Reshaping an antibody against a DUF2164 protein

The surface this antibody covers is a stretch of helix with exposed phenylalanines, bordered by an acidic loop and the end of another helix. It belongs to a DUF2164 domain-containing protein from Bacillota, and the sequence here may be just one domain.

Target: MKAIELGNELKQDAIGSIKRFFQQERDEELSDFQAATILEFILAELAPPIYNQALADAHTLMSKQIEELYGLQKYPRSSLERLKK

The binder is an antibody Fv with a heavy chain (HC) and a light chain (LC), each numbered sequentially.

Starting design: VH: QVQLVQSGAEVKETGESLNISCKVSGNGFTVHFISWVRQMPGNGLEWMGRIFPGTSAINYRPSFQGHVTISADKSTSTAYLQWRSLKASDTAMYYCARIDFGFSPSGHFYQALAIWGQGTMVTVSS VL: EIVMTQSPLTLPVTPGAPASISCRSSQSLRKGKSPNYLDWYLQKPGQSPQLLIYLASNRASGVPDRFSGSGSGTDFTLKISRVEAEDVGVYYCMQMLHGMDFGQGTRLEIK

This is the structural model for those sequences.
């Protein structure tokens, strides 16, 4: 399985979030270089279970949509009478 | 105990390719940056770049961008430094080092080149 | 990148005497109230470098207490209170705030 990759914009947003956390909660101002190390650890160790849960949720939604398509199915009268039996 | 064991010394000619290795024993290969550091004869230390094997994220010092390739193989816990075409100026000792991170006794974040390989001497003749 | 300048480049010391090595960075290695992101390394003859001091003043595990680091912003000092024969080697400061840049090294010698 390939590692989870963030595009540059999302990676910079994540770095910014890590820096804000350290500033707000620890009164510690990190550089981008330092925050990147923390981000790579998060992507390697914490992101996979989050990603897999999101994938499972999407699969569930798609399965429900597929089932609703069959609810649009049109039946001839003779087929409906056979199911009632 | 984590140890970084590098491949043996190399004697090469200009224009040849080369791949030197850094095998990491112990835990944590995928969750630490591995850096490469060059030491030219009679000179000091120079950081070349680093890789995070768990994500394959790589950073190069700009002066080395395009001159070397850094890579890692998670299945063998081995980091690599590669040249497509060696130059005489590539003659140097090359170290791999693992970046450890943590928090100081006063709770401050830090990272440092805590564990070093034994070095690989590369000699390039013209 | 950040230029790291050490002085002296060669430091001969009588055994048992104190030693002091200076490191200056071209930019502050502290952001706001953060610690200073400056490390010290020792490379003994024929060996790989080893970490001595991190965050300007914290000794790495196993480093004797005769080694101490101090300084802030752009000016840093490594001190050895009583130099021993095993302290011979090249000392490097390194910044780790924006990438990694080493000083040129200070070679400590026993007279």

Binder residues always carry HC or LC, and unlabelled residues are the target's. At the start, the HC covers the helix from Phe33 to Glu45 and reaches over to Phe22, Arg26 and Glu28, while the LC sits around Glu29, Ser31, Phe33 and Gln34. Every structure, and every gain, loss or tie in binding, is a computational estimate rather than a measurement.

Round 1 tries HC F101M, replacing a ring that rests on Thr37 and Phe41. Computed against the starting design, it is flat for binding and is not kept. Methionine touches both residues and adds Ile38, suggesting that another sizeable hydrophobic side chain can do this job.

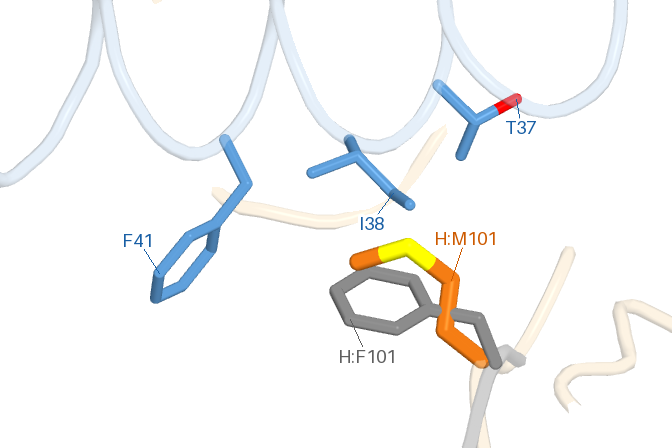
HC F101M beside Thr37, Ile38 and Phe41, with the old side chain gray, the new one orange and target residues blue. These views use one predicted model apiece and draw its polar contacts as dashes; only those that persist from model to model count as bonds in the text.

Round 2, HC F52W/F103W, enlarges two rings, the first lying against Glu40 and Phe41, the second against Phe22 and Arg26. If both are introduced, binding is predicted to weaken. No reliable bound structure emerges, so crowding at either site is only a guess.

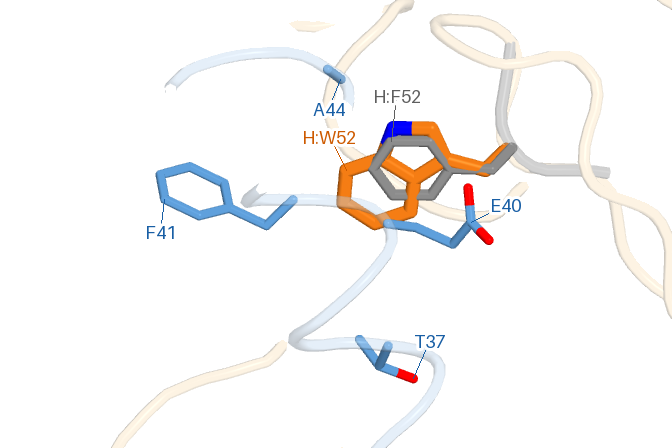
HC F52W with target Thr37, Glu40, Phe41 and Ala44.

Round 3 is HC F109E/LC G99K. HC Phe109 nestles among Leu30, Gln34 and Ile38, its backbone hydrogen bonded to Glu28, while LC Gly99 grazes Phe33. The expected effect on affinity is strongly detrimental, and the complex cannot be modelled with confidence. Putting a charge in a largely greasy site is probably costly, though the lysine may contribute.

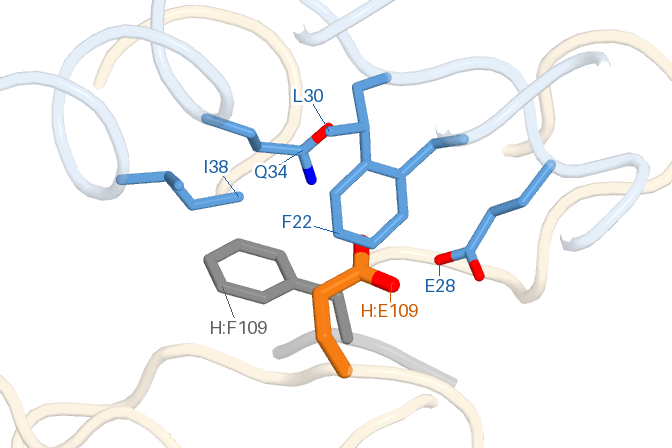
HC F109E with target Phe22, Glu28, Leu30, Gln34 and Ile38.

Round 4, HC A57S/Q111N, changes an alanine touching Glu40 and a glutamine hydrogen bonded to Thr37. The variant is predicted to associate less readily than the best design so far. The serine bonds to Glu40 and the asparagine to Gln34 and Thr37, but HC Arg50 loses its bond to Thr37, and two HC rings slip off Phe41 and Phe22. The new hydrogen bonds apparently do not repay those losses.

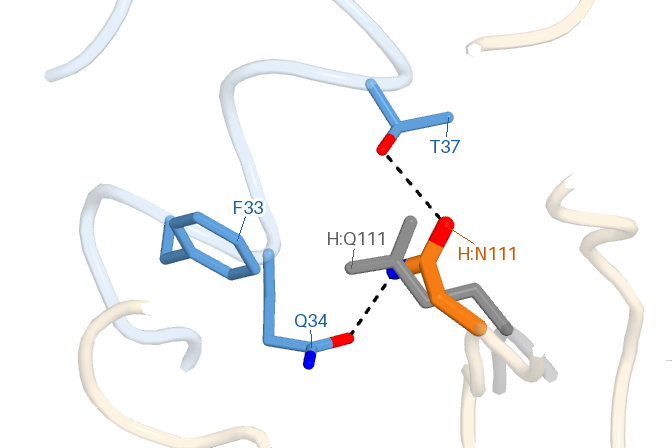
HC Q111N with target Phe33, Gln34 and Thr37.

Round 5 makes HC F109I alone, at the ring lodged among Leu30, Gln34 and Ile38. The computed result is sharply negative for binding, with no dependable structure. Isoleucine is hydrophobic too, so the site seems to need the size or flat shape of phenylalanine.

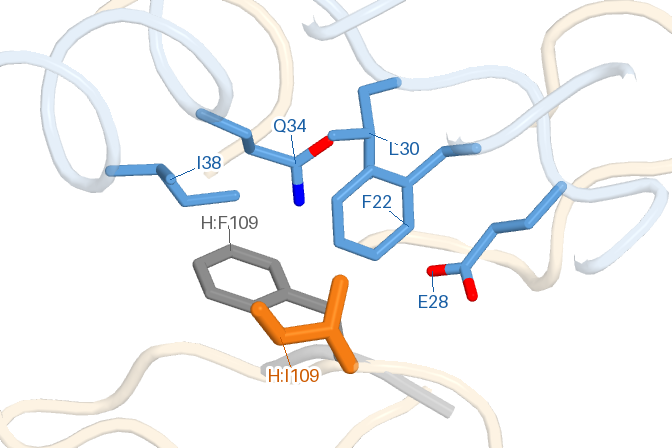
HC F109I with target Phe22, Glu28, Leu30, Gln34 and Ile38.

Round 6, HC F52D/G54F, replaces the ring over Glu40 and Phe41 and a glycine that skims Ala3 and Ala44. With this pair, predicted binding weakens greatly. The geometry is uncertain, but aspartate could repel Glu40, and a ring may not fit where glycine was.

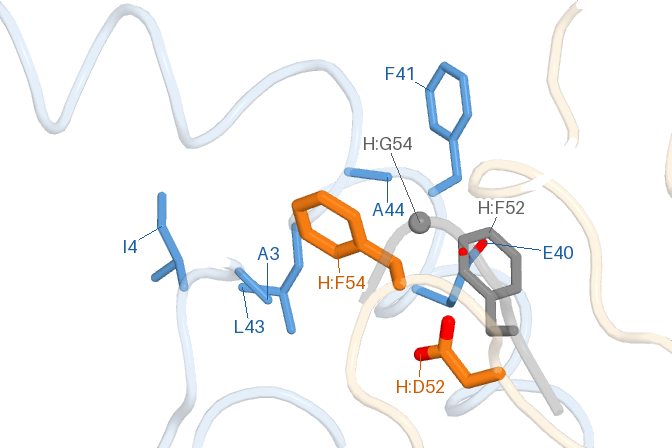
HC F52D/G54F with target Ala3, Glu40, Phe41 and Ala44.

Round 7 is HC T55S/LC G99L. The threonine hydrogen bonds to Glu40 and touches Leu43 and Ala44, and the glycine just reaches Phe33. The expected effect on affinity is detrimental. Serine keeps the bond but loses both hydrophobic contacts, and although the leucine meets Phe33, nearby LC Leu97 stops leaning on Ser31. Threonine's methyl group may matter, but the pair does not isolate it.

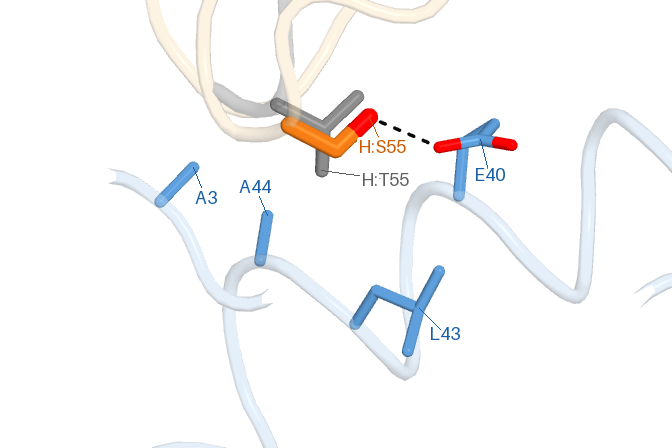
HC T55S with target Ala3, Glu40, Leu43 and Ala44.

Round 8, LC K31S, removes a lysine that touches Ser31 and forms a salt bridge with Glu29. The variant is modelled to associate about as readily as the best design so far, and is set aside. Serine hydrogen bonds to Glu29 instead, so the salt bridge appears dispensable.

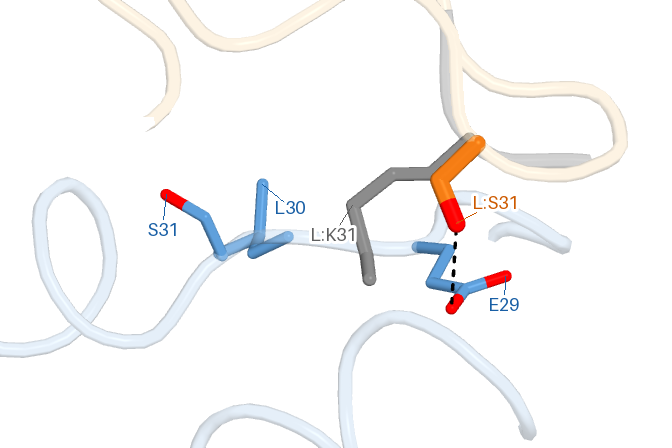
LC K31S with target Glu29, Leu30 and Ser31.

Round 9, HC F33N/F52L, exchanges two rings on the helix, one over Thr37 and Glu40, the other over Glu40 and Phe41. The computation comes out heavily negative for binding and gives no trustworthy arrangement. Smaller side chains plausibly leave this face poorly covered.

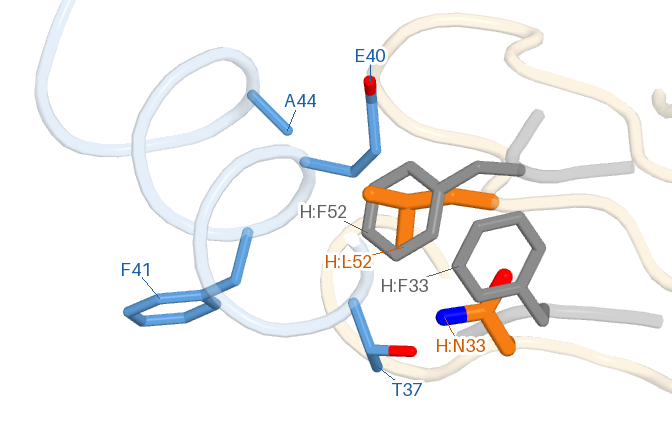
HC F33N/F52L with target Thr37, Glu40, Phe41 and Ala44.

Round 10, HC F33E, changes only the ring over Thr37 and Glu40. If it goes in, binding is expected to weaken. Glutamate hydrogen bonds to Thr37 but no longer touches Glu40, probably because like charges repel and the ring's broad surface is gone.

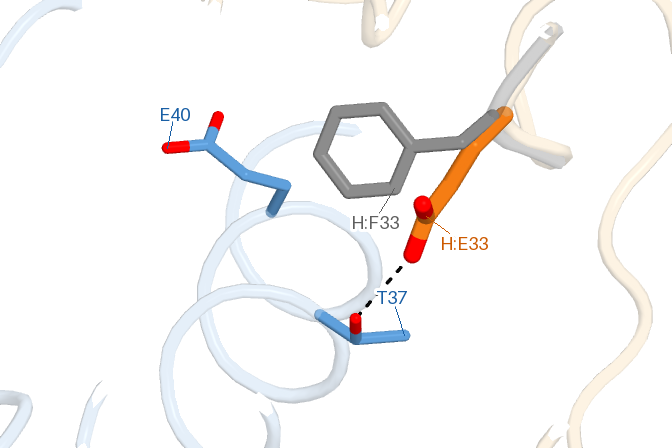
HC F33E with target Thr37 and Glu40.

Round 11, HC F33W/LC K31L, alters that same ring and the lysine paired with Glu29. No real effect on affinity is expected, and neither substitution is kept. Tryptophan retains the ring's contacts and bonds to the backbone of Thr37, while leucine lies along Glu29, Leu30 and Ser31. Both may be neutral, or their effects may cancel.

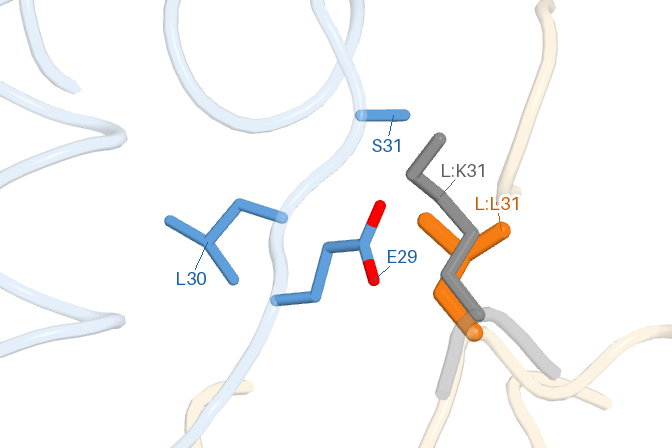
LC K31L with target Glu29, Leu30 and Ser31.

Round 12, HC F52I/T55Y, changes two neighbours of Glu40: the ring that also meets Phe41, and the threonine beside Leu43 and Ala44. The variant is predicted to associate far less readily, and its placement is unresolved. The missing ring, the tyrosine's bulk or both could be responsible.

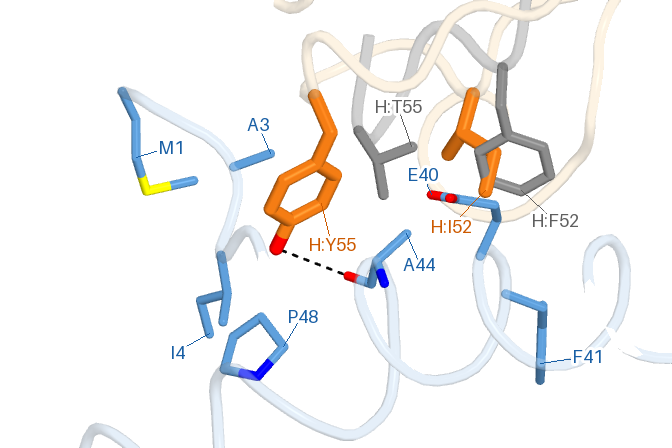
HC F52I/T55Y with target Ala3, Glu40, Phe41 and Ala44.

Round 13, LC K31G, removes the side chain that bridges to Glu29 and touches Ser31. Computed against the best design so far, still the starting one, it is positive for binding and is carried forward. Glycine hardly contacts Glu29, but the backbone of LC Gly32 now bonds to it. LC Lys33 reaches Asp27 and HC Trp47 meets Phe33, though HC Phe103 leaves Arg26. Since the serine and leucine variants only tied, glycine's flexibility may be what lets the loop settle.

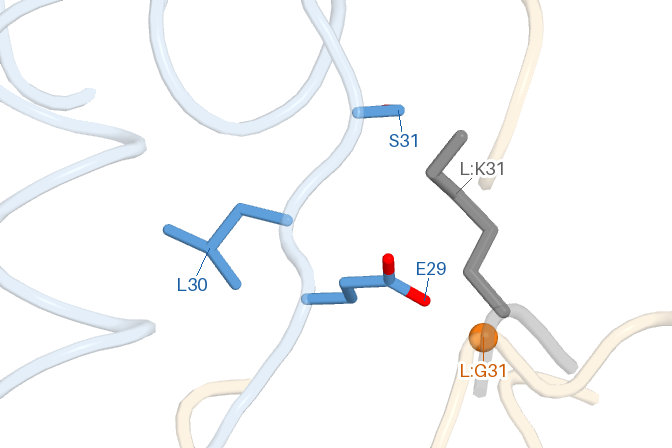
LC K31G with target Glu29, Leu30 and Ser31.

Round 14 is HC R50F/F101S. The arginine lies against Phe33 and hydrogen bonds to Thr37, and the ring covers Thr37 and Phe41. If both are replaced, predicted binding weakens. The new phenylalanine still touches Phe33 but cannot make the bond, and serine finds no lasting contact. Either loss could loosen the hold on the helix.

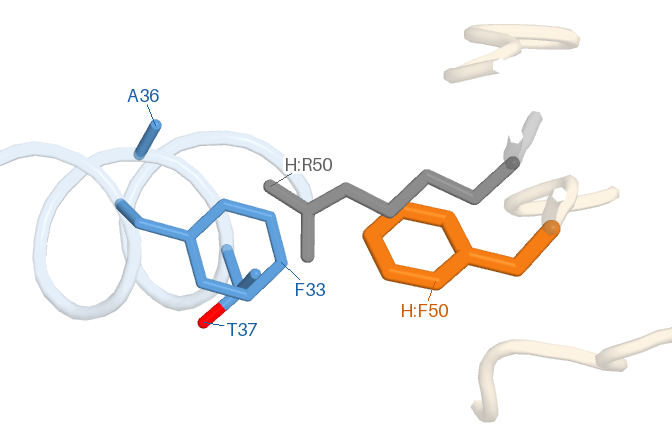
HC R50F with target Phe33, Ala36 and Thr37.

Round 15, HC F101W/LC K33G, changes the ring on Thr37 and Phe41 and a lysine now forming a salt bridge with Asp27. The expected effect on affinity is beneficial, and both are kept. Tryptophan covers the same two residues. The glycine has no stable contact and LC Gly32 loses its bond to Glu29, but LC Arg30 engages that glutamate with a salt bridge and a hydrogen bond to its backbone. The gain could come from the broader ring, the rearranged loop or both.

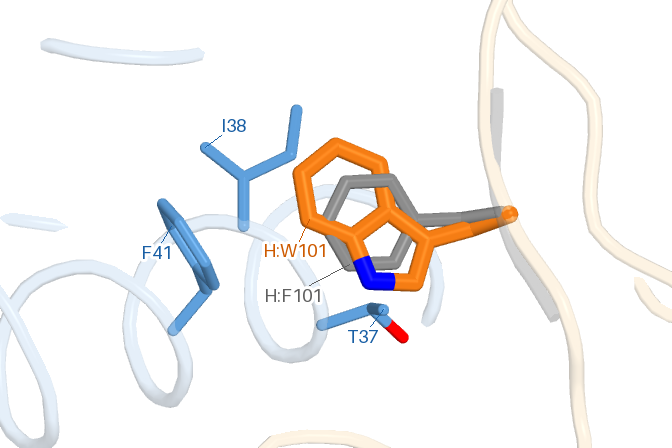
HC F101W with target Thr37, Ile38 and Phe41.

Round 16, HC F33R/LC S34T, replaces the ring over Thr37 and Glu40 and a serine at the fringe of Asp27 and Glu29. The variant is predicted to associate much less readily than the best design so far, with no credible bound structure. Despite the nearby negative charge, arginine may be a poor fit for the ring's space, although the threonine is not tested separately.

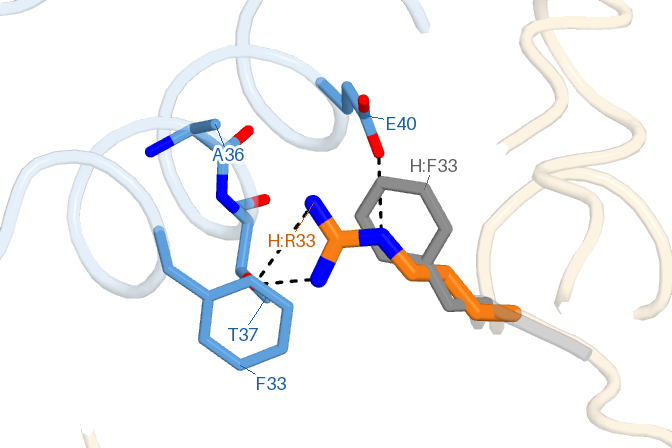
HC F33R with target Phe33, Ala36, Thr37 and Glu40.

Round 17 is LC Y37I/L97R. The tyrosine hydrogen bonds to Glu28 and touches Gln34, while the leucine rests on Ser31 and bonds to it through its own backbone. The computed outcome is negative for binding. Isoleucine keeps only Gln34, and arginine holds Ser31 and adds a salt bridge to Glu29, but HC Arg50 loses its hydrogen bonds to the helix. The new charge pair seems not to make up for the lost bonds.

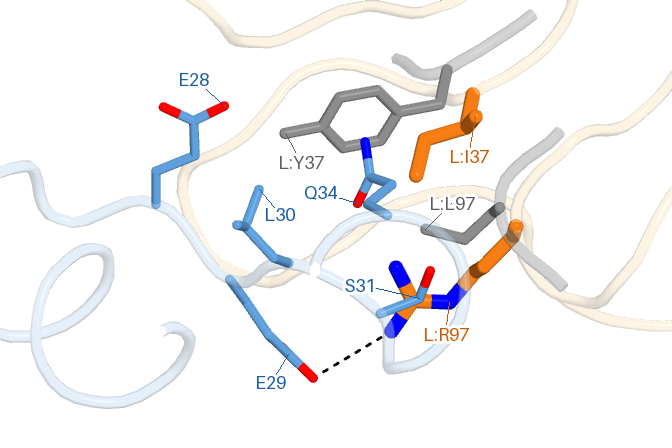
LC Y37I/L97R with target Glu28, Glu29, Ser31 and Gln34.

Round 18, HC F33W/LC L97V, revisits the ring over Thr37 and Glu40 and the leucine on Ser31. If these are introduced, binding is predicted to improve, and both stay. Tryptophan extends to Ala36 and hydrogen bonds to Thr37, as HC Arg50 gives up its own bond there. Valine keeps only the backbone bond to Ser31. LC Gly33 gains a backbone bond with Asp27, while LC Arg30 loses some of its contact with Glu29. The larger ring is a tempting explanation, but it only tied in round 11 in different company, so neither substitution gets sole credit.

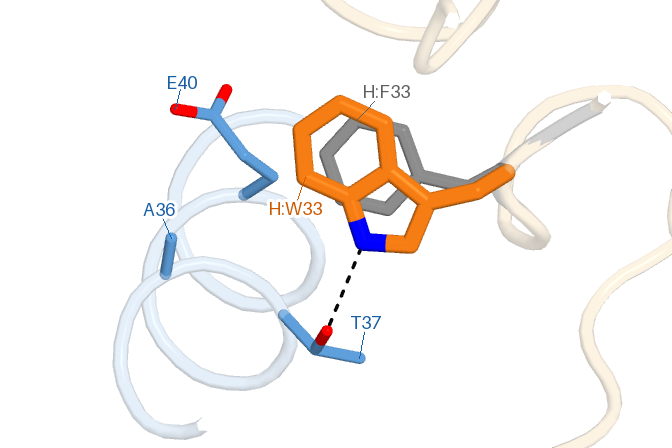
HC F33W with target Ala36, Thr37 and Glu40.

The best design overall carries HC F33W/F101W and LC K31G/K33G/L97V. It is predicted to bind far better than the start, and its interface is modelled with confidence.

Final design: VH: QVQLVQSGAEVKETGESLNISCKVSGNGFTVHWISWVRQMPGNGLEWMGRIFPGTSAINYRPSFQGHVTISADKSTSTAYLQWRSLKASDTAMYYCARIDWGFSPSGHFYQALAIWGQGTMVTVSS VL: EIVMTQSPLTLPVTPGAPASISCRSSQSLRGGGSPNYLDWYLQKPGQSPQLLIYLASNRASGVPDRFSGSGSGTDFTLKISRVEAEDVGVYYCMQMVHGMDFGQGTRLEIK

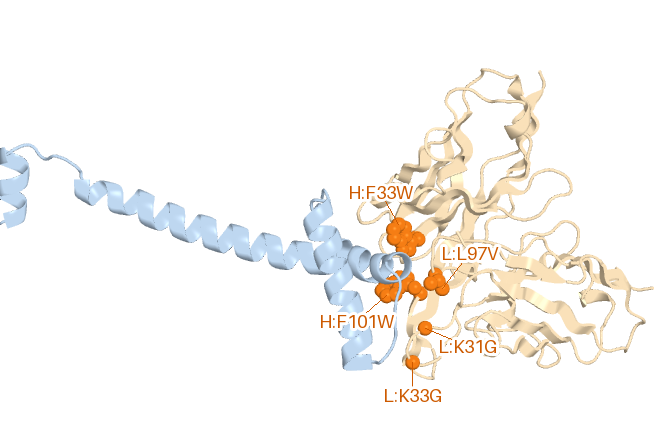
The final complex, with the target pale blue, the binder pale orange and side chains that differ from the start as orange spheres.

The predictions favor broad aromatic cover of the target's helix from Ala36 to Phe41, with tryptophan at HC 33 and HC 101 and phenylalanine at HC 52. Methionine is tolerated at HC 101, while every variant replacing HC Phe52 fares worse, though always with a second substitution. The clearest single requirement is HC Phe109 against Leu30, Gln34 and Ile38, where even isoleucine falls far short.

Around those rings, the predictions favor keeping HC Arg50 on Phe33 and the hydrogen bonds from HC Thr55 to Glu40, HC Gln111 to Thr37 and LC Tyr37 to Glu28. Beside the acidic loop, they favor flexibility and backbone contacts, with glycine at LC 31 and perhaps LC 33. The things to avoid are charged or small side chains in place of the central rings, and new polar contacts that come at the cost of the existing fit.